# Designing a minibinder against SsgB

The target is the sporulation-specific cell division protein SsgB from Streptomycetaceae: MPVAVSRPISVTLPESPYPHTPVTGQLRFDPALPYGVGLAFPPRRPGDQDIVWWFGRDLLAEGRHTPSGEGDVRVAPGADGRILVTLGSRTDRAVISAPAETVNAFLADTFAEVPPGTESAHLDLDPGLARLLA

The starting design is a 77-residue minibinder: SGVYYAKNSDNDEDLIQPVIFLAFASMYKRIDKADEESKKEIEKELEKIYNILKEKFEEVDPRVEDLYKKVKEKLKE

Modelled complex:
Amino acid sequence: MPVAVSRPISVTLPESPYPHTPVTGQLRFDPALPYGVGLAFPPRRPGDQDIVWWFGRDLLAEGRHTPSGEGDVRVAPGADGRILVTLGSRTDRAVISAPAETVNAFLADTFAEVPPGTESAHLDLDPGLARLLA
Amino acid sequence: SGVYYAKNSDNDEDLIQPVIFLAFASMYKRIDKADEESKKEIEKELEKIYNILKEKFEEVDPRVEDLYKKVKEKLKE
Repeated sequence: MPVAVSRPISVTLPESPYPHTPVTGQLRFDPALPYGVGLAFPPRRPGDQDIVWWFGRDLLAEGRHTPSGEGDVRVAPGADGRILVTLGSRTDRAVISAPAETVNAFLADTFAEVPPGTESAHLDLDPGLARLLA
Repeated sequence: SGVYYAKNSDNDEDLIQPVIFLAFASMYKRIDKADEESKKEIEKELEKIYNILKEKFEEVDPRVEDLYKKVKEKLKE
């Protein structure tokens, strides 16, 4: 039975006032929702929910090699072993610079649990809905 | 091209249609390399997921509906 994958990730925000200050987020994969991955950041206030961006696993994988995405999440290779994840609209966006090593290791773990092309055998909207609604 | 869906999740039910969109997008790509048996399996899963979507939501996101139609059309090629 495949298991959930999570991995801490140290990112920077190059368009922020502190472009070199690392921020710790978390990459998440739920085998019951096997088409997507989550990128989570801690909330500003204790007790609030994490801020989670959920987007295609394929988008993250493809964006390592070529600029990808047409929606609220775009992924592209960056310089010096970075991957750039752009979140949000054209006028109100955040650019996240992530280490390719960590993204690759995370994706490799998700591919070992749910190989590409086998996602439909693992999709379970009822338990996934319960976890989403909790 | 790869059409993708993402959402900042403040409401867990807001993620259900993005999940379905990504499932349909994956199916769309898989058809390119599918034999006839695989296409039948893809169509079976497509209809199963679409029925769940229609049962749970009065308003289906137009992007999800459009992608469903594109997958159906591509399966007949």

The site on SsgB includes strands bearing Trp53, Trp54 and Phe55, a loop with Leu33 and Tyr35, and helical leucines from Leu123 to Leu133. Acidic residues such as Glu62, Glu70 and Asp126 accompany these largely nonpolar surfaces.

All structures and effects on binding here are computed, with none measured in the laboratory. Each variant is built on the best design so far, called the template, and its mutations are carried forward only if it ranks higher.

## The binder's opening loop and first helix

Problem: The starting design has no reliably predicted position on SsgB, so its residues have no assignable contacts. What does K7I do by replacing a charged loop residue with a hydrophobic one?

Solution: The ranking is about the same. The binder still has no settled placement, and Lys7 stays.

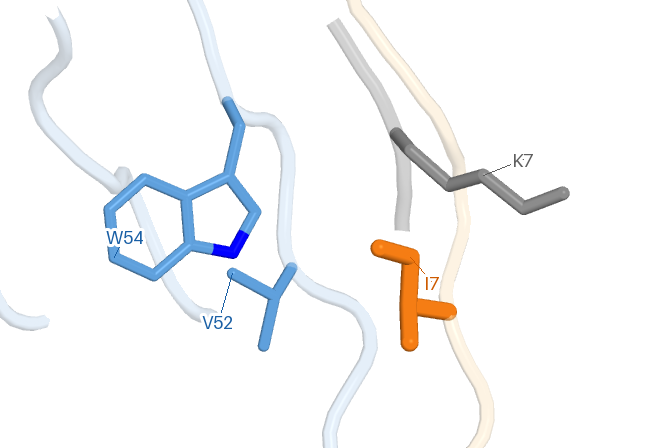
K7I near target Val52 and Trp54, with the old binder laid onto the new pose, the old side chain gray, the new one orange and target residues blue. Throughout, dashed lines are the polar contacts of just the one model drawn; the discussion ignores those that don't recur across predictions.

Problem: K29E reverses a charge in the binder's first helix, where Lys29 has no known partner. Does the sign matter?

Solution: Predicted affinity hardly moves. With the docking still uncertain, this says little about which charge would suit a bound complex.

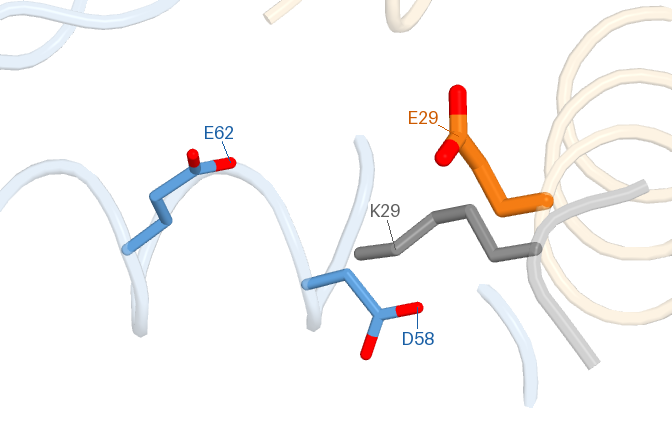
K29E with target Asp58 and Glu62.

Problem: Next door, R30T trades a long, positive side chain, also without defined contacts, for a short polar one. What follows?

Solution: The variant ranks roughly level with the template, and its placement remains unresolved.

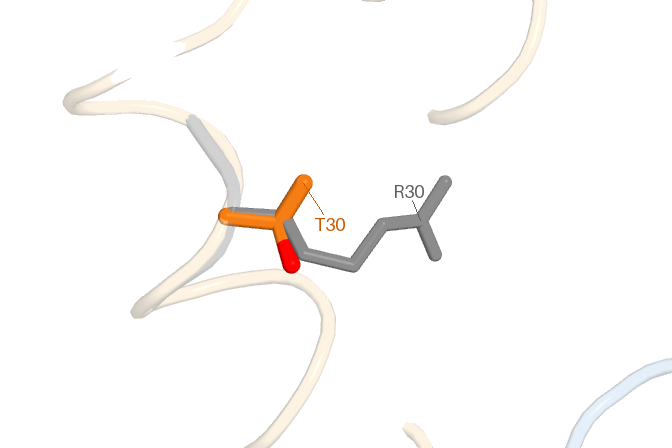
R30T, with the old binder laid onto the new pose and no target residue near enough to draw.

Problem: S26E puts a longer, acidic side chain on the same helix. Ser26 has no established partner, so how does glutamate compare?

Solution: It ranks lower. Neither design docks convincingly, so contacts cannot explain the loss.

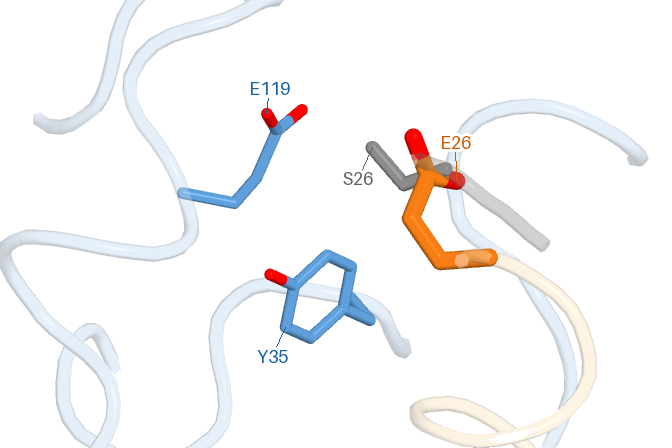
S26E with target Tyr35 and Glu119.

Problem: I20V trims a carbon from binder Ile20, whose contacts are likewise undefined. Does the trim register?

Solution: The ranking is essentially unchanged, and no clear binding mode emerges.

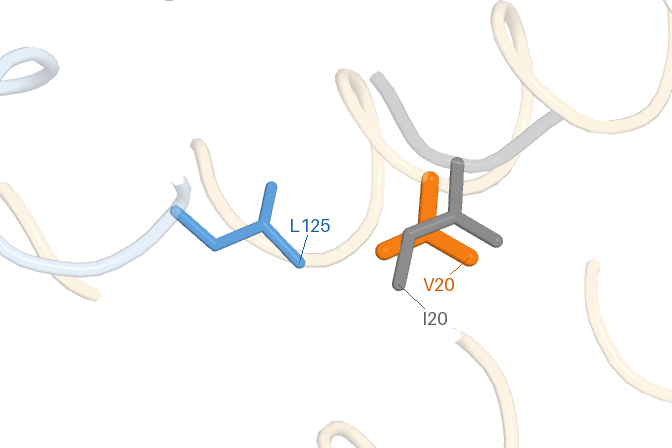
I20V with target Leu125.

Problem: V19N replaces a hydrophobic helix residue, again without an assignable partner, with a polar amide. What happens?

Solution: Predicted affinity rises, and V19N enters the template. The binder now adopts a credible pose, with Asn19 resting against target Leu33 and hydrogen bonding to the backbone of target Tyr35. Valine's side chain cannot form such a bond, and its directionality probably helps locate the helix.

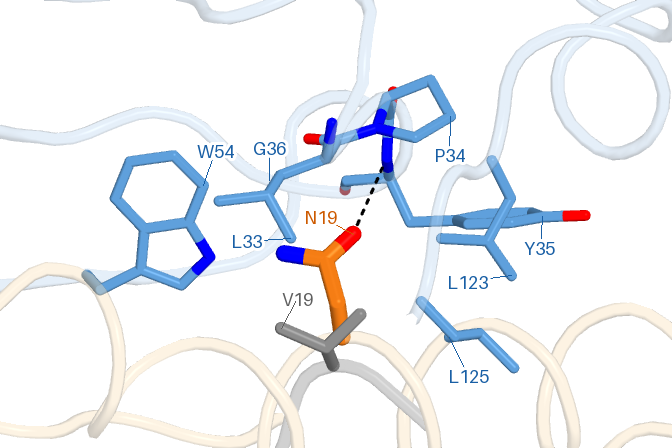
V19N with target Leu33, Pro34, Tyr35, Gly36 and Trp54.

## Around target Trp54 and Tyr35

Problem: Binder Tyr5 grazes target Trp54, Leu15 sits against target Leu33 and Trp54, and Lys56, in the second helix, forms a salt bridge with target Asp126. How does Y5F/L15M/K56L fare?

Solution: It ranks about even, so the template stands. Phe5 brushes target Trp53 and Trp54, while Met15 keeps Trp54 but loses Leu33. Leu56 exchanges the salt bridge for packing against target Gly128, Leu129 and Leu132, and binder Glu13 gains a salt bridge to target Arg131. Gains and losses may cancel.

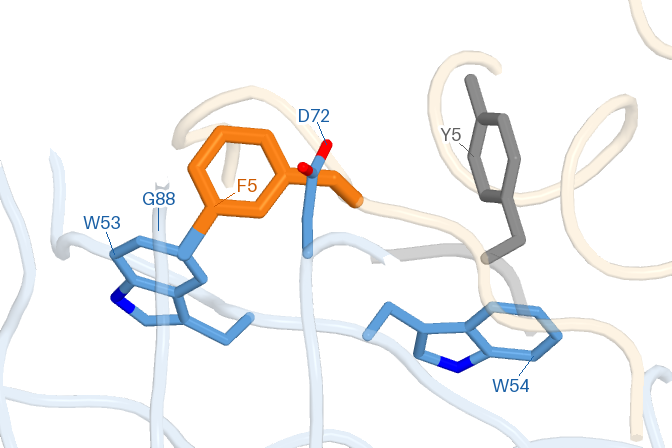
Y5F with target Trp53, Trp54, Asp72 and Gly88, the old binder laid onto the new pose.

Problem: Binder Tyr4 has no lasting contact, Leu22 lies against target Tyr35 and Gly56, and Ala23 also meets Tyr35. What comes of Y4N/L22I/A23I?

Solution: The variant ranks lower, and the binder can no longer be placed reliably. Isoleucine branches close to the backbone and may fit poorly where the helix meets target Tyr35, although no single mutation can be blamed.

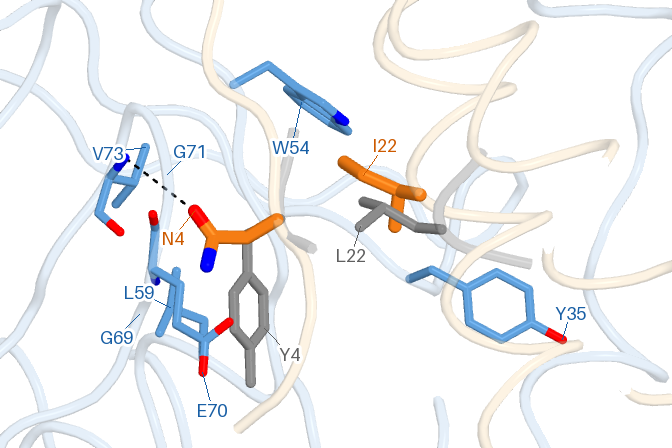
Y4N and L22I with target residues including Tyr35, Trp54, Glu70 and Val73.

Problem: Y4W alone enlarges the ring of the unengaged binder Tyr4. Does the extra surface count?

Solution: Predicted affinity stays about where it was. Trp4 only skims target Trp53 and Trp54, probably burying too little surface to matter.

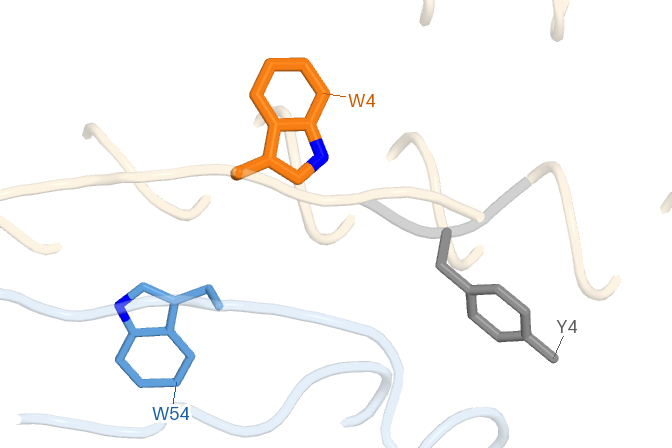
Y4W with target Trp54, the old binder laid onto the new pose.

Problem: Pro18, in the binder's first helix, makes only glancing contact with target Trp54. What is the effect of P18F?

Solution: Predicted affinity rises sharply, and P18F joins V19N in the template. Phe18 nestles against target Trp54 and Phe55, although binder Ser26 loses its packing with target Tyr35. The ring likely fills an aromatic patch that proline could hardly reach, and removing proline may also steady the helix.

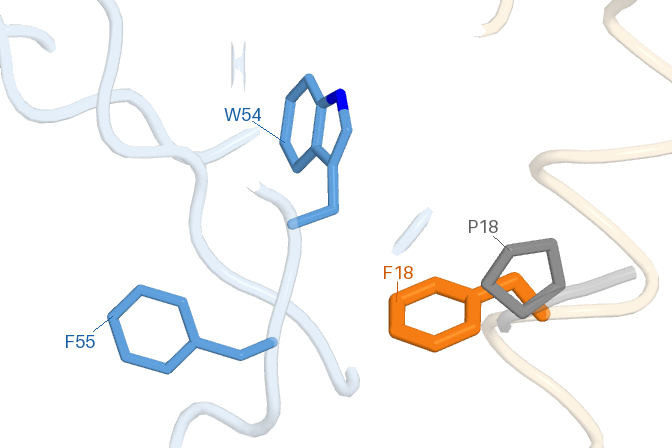
P18F with target Trp54 and Phe55.

Problem: Binder Ser26 now just brushes target Asp58. How does S26W, with its large indole ring, compare?

Solution: It ranks lower, even though Trp26 lies against target Tyr35 and Asp58. The added contacts do not explain the drop. Since glutamate also ranks lower here, on an earlier template, the position may prefer a small residue.

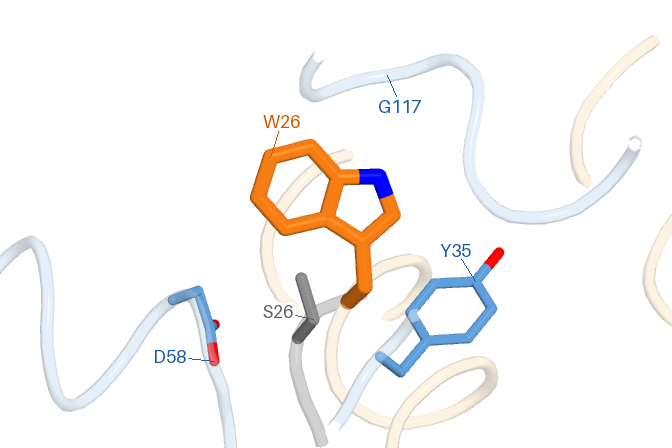
S26W with target Tyr35, Asp58 and Gly117.

Problem: Binder Val3 lightly touches target Leu59 and Val73, and Ile20 grazes target Leu123. Binder Asn8 rests on target Ile51 and hydrogen bonds to the backbone of target Val52. What does V3R/N8Y/I20M do?

Solution: Predicted affinity falls steeply. Arg3 scarcely reaches target Gly71, and Tyr8 bonds backbone to backbone with Val52 but loses the Ile51 packing. Met20 settles against target Leu123 and Leu125, and binder Ile49 also gains Leu123. The bulkier loop residues may cost more than the new packing repays, but the three effects cannot be separated.

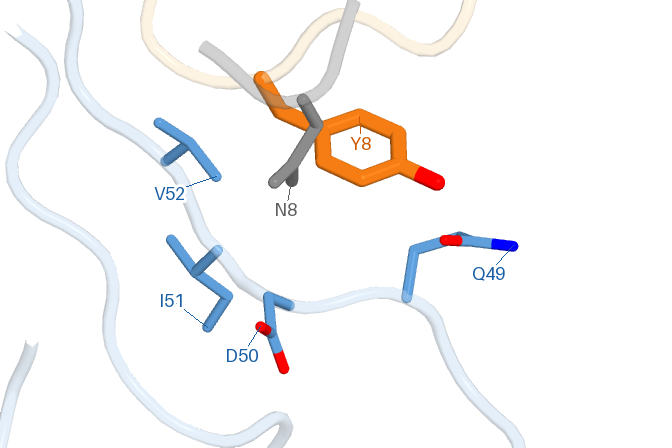
N8Y with target Gln49, Asp50, Ile51 and Val52.

## Beside target Leu33

Problem: Binder Leu15 lies against target Leu33 and Trp54. How does an aromatic ring suit that spot in L15F?

Solution: The variant ranks far lower. Phe15 touches the same partners, but the binder shifts, bringing its Tyr4 onto target Trp53 and its Ile16 onto target Gly128 and Leu132. A rigid ring may be unable to fit without displacing the helix. That would agree with the apparent tolerance of flexible methionine in the earlier combination.

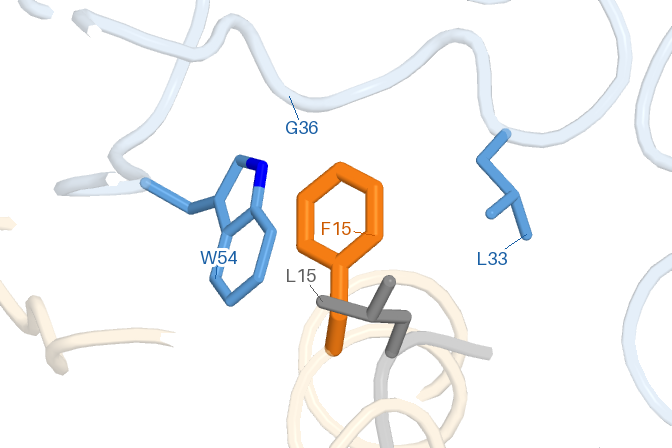
L15F with target Leu33, Gly36 and Trp54.

Problem: Binder Gly2 grazes target Glu70, and Lys56 rests against target Asp126. Binder Asn19 contacts target Leu33 and Tyr35 while hydrogen bonding to the backbone of Tyr35 and Gly36. What follows from G2A/N19F/K56L?

Solution: Predicted affinity falls. Ala2 has no persistent contact, and Leu56 only skims target Leu125. Phe19 meets target Leu33 and Trp54 without the hydrogen bonds, while binder Leu15 loses both of those partners. Binder Ser26 and Ile49 gain packing with target Tyr35 and Leu123, respectively. Losing the amide is a plausible cause given V19N, though this variant does not isolate it.

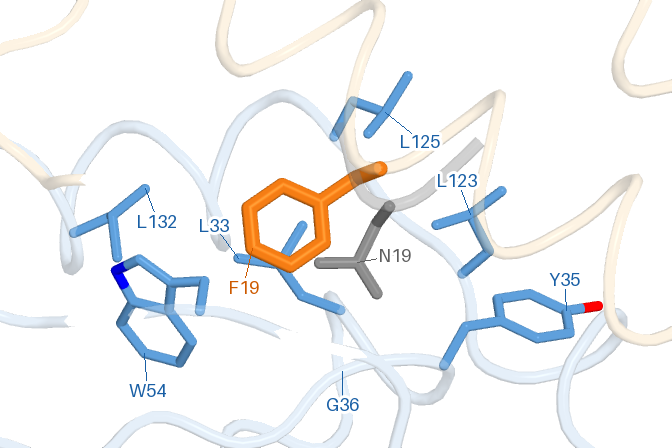
N19F with target residues including Leu33, Tyr35, Gly36 and Trp54.

## The binder's loop along the target strand

Problem: Binder Ala6 makes faint contact with target Val52, Trp53 and Trp54. What does the longer side chain of A6L change?

Solution: The variant ranks higher, and A6L is carried forward. Leu6 forms a backbone-to-backbone hydrogen bond with target Trp54. Alanine has the same backbone groups, so leucine presumably acts indirectly, perhaps by favoring an extended conformation beside the strand.

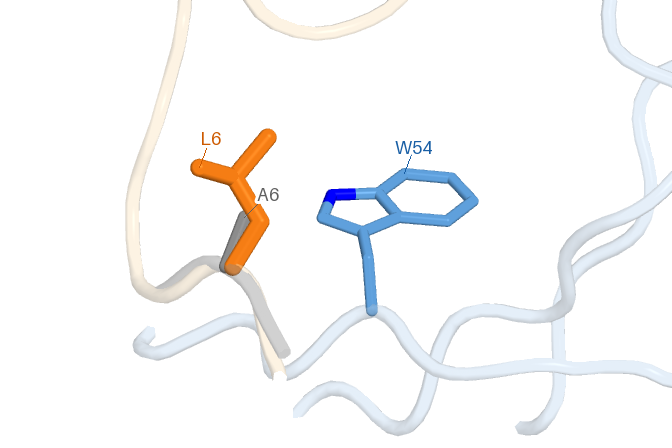
A6L with target Trp54.

Problem: Binder Tyr4 brushes target Asp72 and Val73, Lys7 lies against target Trp53, and Asp12 just reaches target Gly128 and Arg131. How does Y4P/K7T/D12P fare?

Solution: Predicted affinity rises, and all three mutations enter the template. Pro4 has no stable contact, Thr7 lies against target Trp54 and bonds with it backbone to backbone, and Pro12 meets target Leu132 and Leu133.

The pose also shifts. Binder Leu6 gains target Trp53 and Phe55, binder Tyr5 leaves target Trp53 and Asp72 for Glu70, and binder Val3 loses a backbone hydrogen bond to Asp72. Threonine suits extended strands, and proline suits the start of a helix while offering a nonpolar surface to leucines. Either could contribute, but the credit belongs to the set.

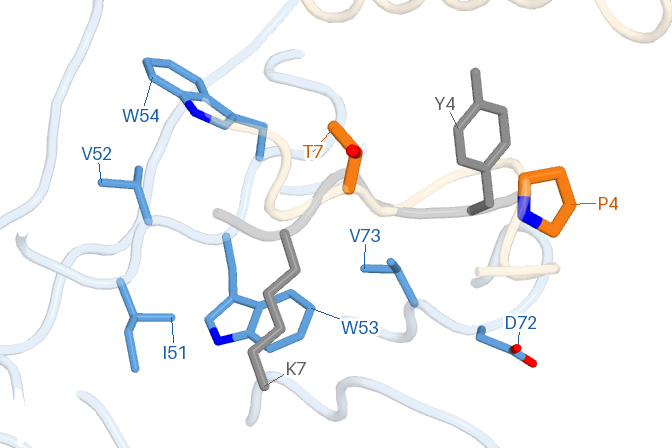
K7T and Y4P with target Ile51, Val52, Trp53, Trp54, Asp72 and Val73.

## The whole interface

The best design carries Y4P/A6L/K7T/D12P/P18F/V19N, ranks far higher than the start and has a confidently predicted interface. Its sequence is: SGVPYLTNSDNPEDLIQFNIFLAFASMYKRIDKADEESKKEIEKELEKIYNILKEKFEEVDPRVEDLYKKVKEKLKE

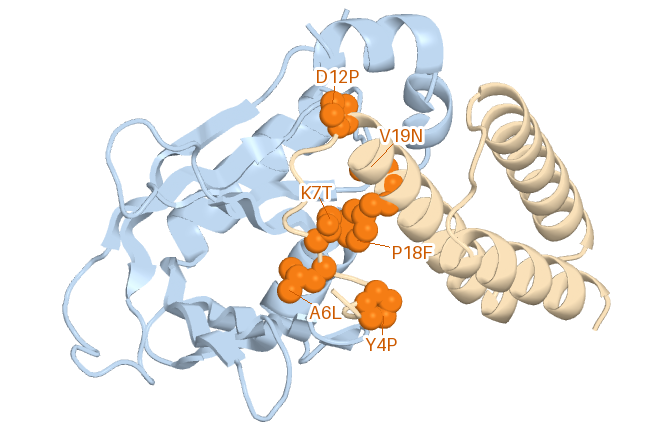
The final complex, with the target pale blue, the binder pale orange and side chains that differ from the start as orange spheres.

The predictions favor a binder whose first helix combines a polar anchor with closely fitted hydrophobic residues. The clearest evidence supports asparagine at binder position 19, bonding to the backbone of target Tyr35 and Gly36, and phenylalanine at 18, against target Trp54 and Phe55. Leucine at 6 also helps by itself, and ends up against target Trp53, Phe55, Val73 and Leu87. Binder Thr7 along the target strand and Pro12 on the target's helical leucines are favored as part of a group with Pro4.

Retained residues complete the modelled interface. Binder Leu15 covers target Leu33 and Trp54, Ile16 meets target Leu129 and Leu132, and Leu22 and Ala23 adjoin target Tyr35. Binder Glu45 and Ile49 both meet target Ser120. Binder Lys29 forms salt bridges with target Glu62 and Glu70, as Lys56 does with target Asp126, though no variant shows these charges to be essential.

The predictions argue against phenylalanine at binder position 15 and against glutamate or tryptophan at 26. Less directly, they disfavor the combinations that remove the amide at 19, put isoleucine at 22 and 23, or enlarge residues 3 and 8. Extra contact alone is a poor guide: what they favor is backbone hydrogen bonding to the target, supported by side chains sized to fit around its Trp54 and Tyr35.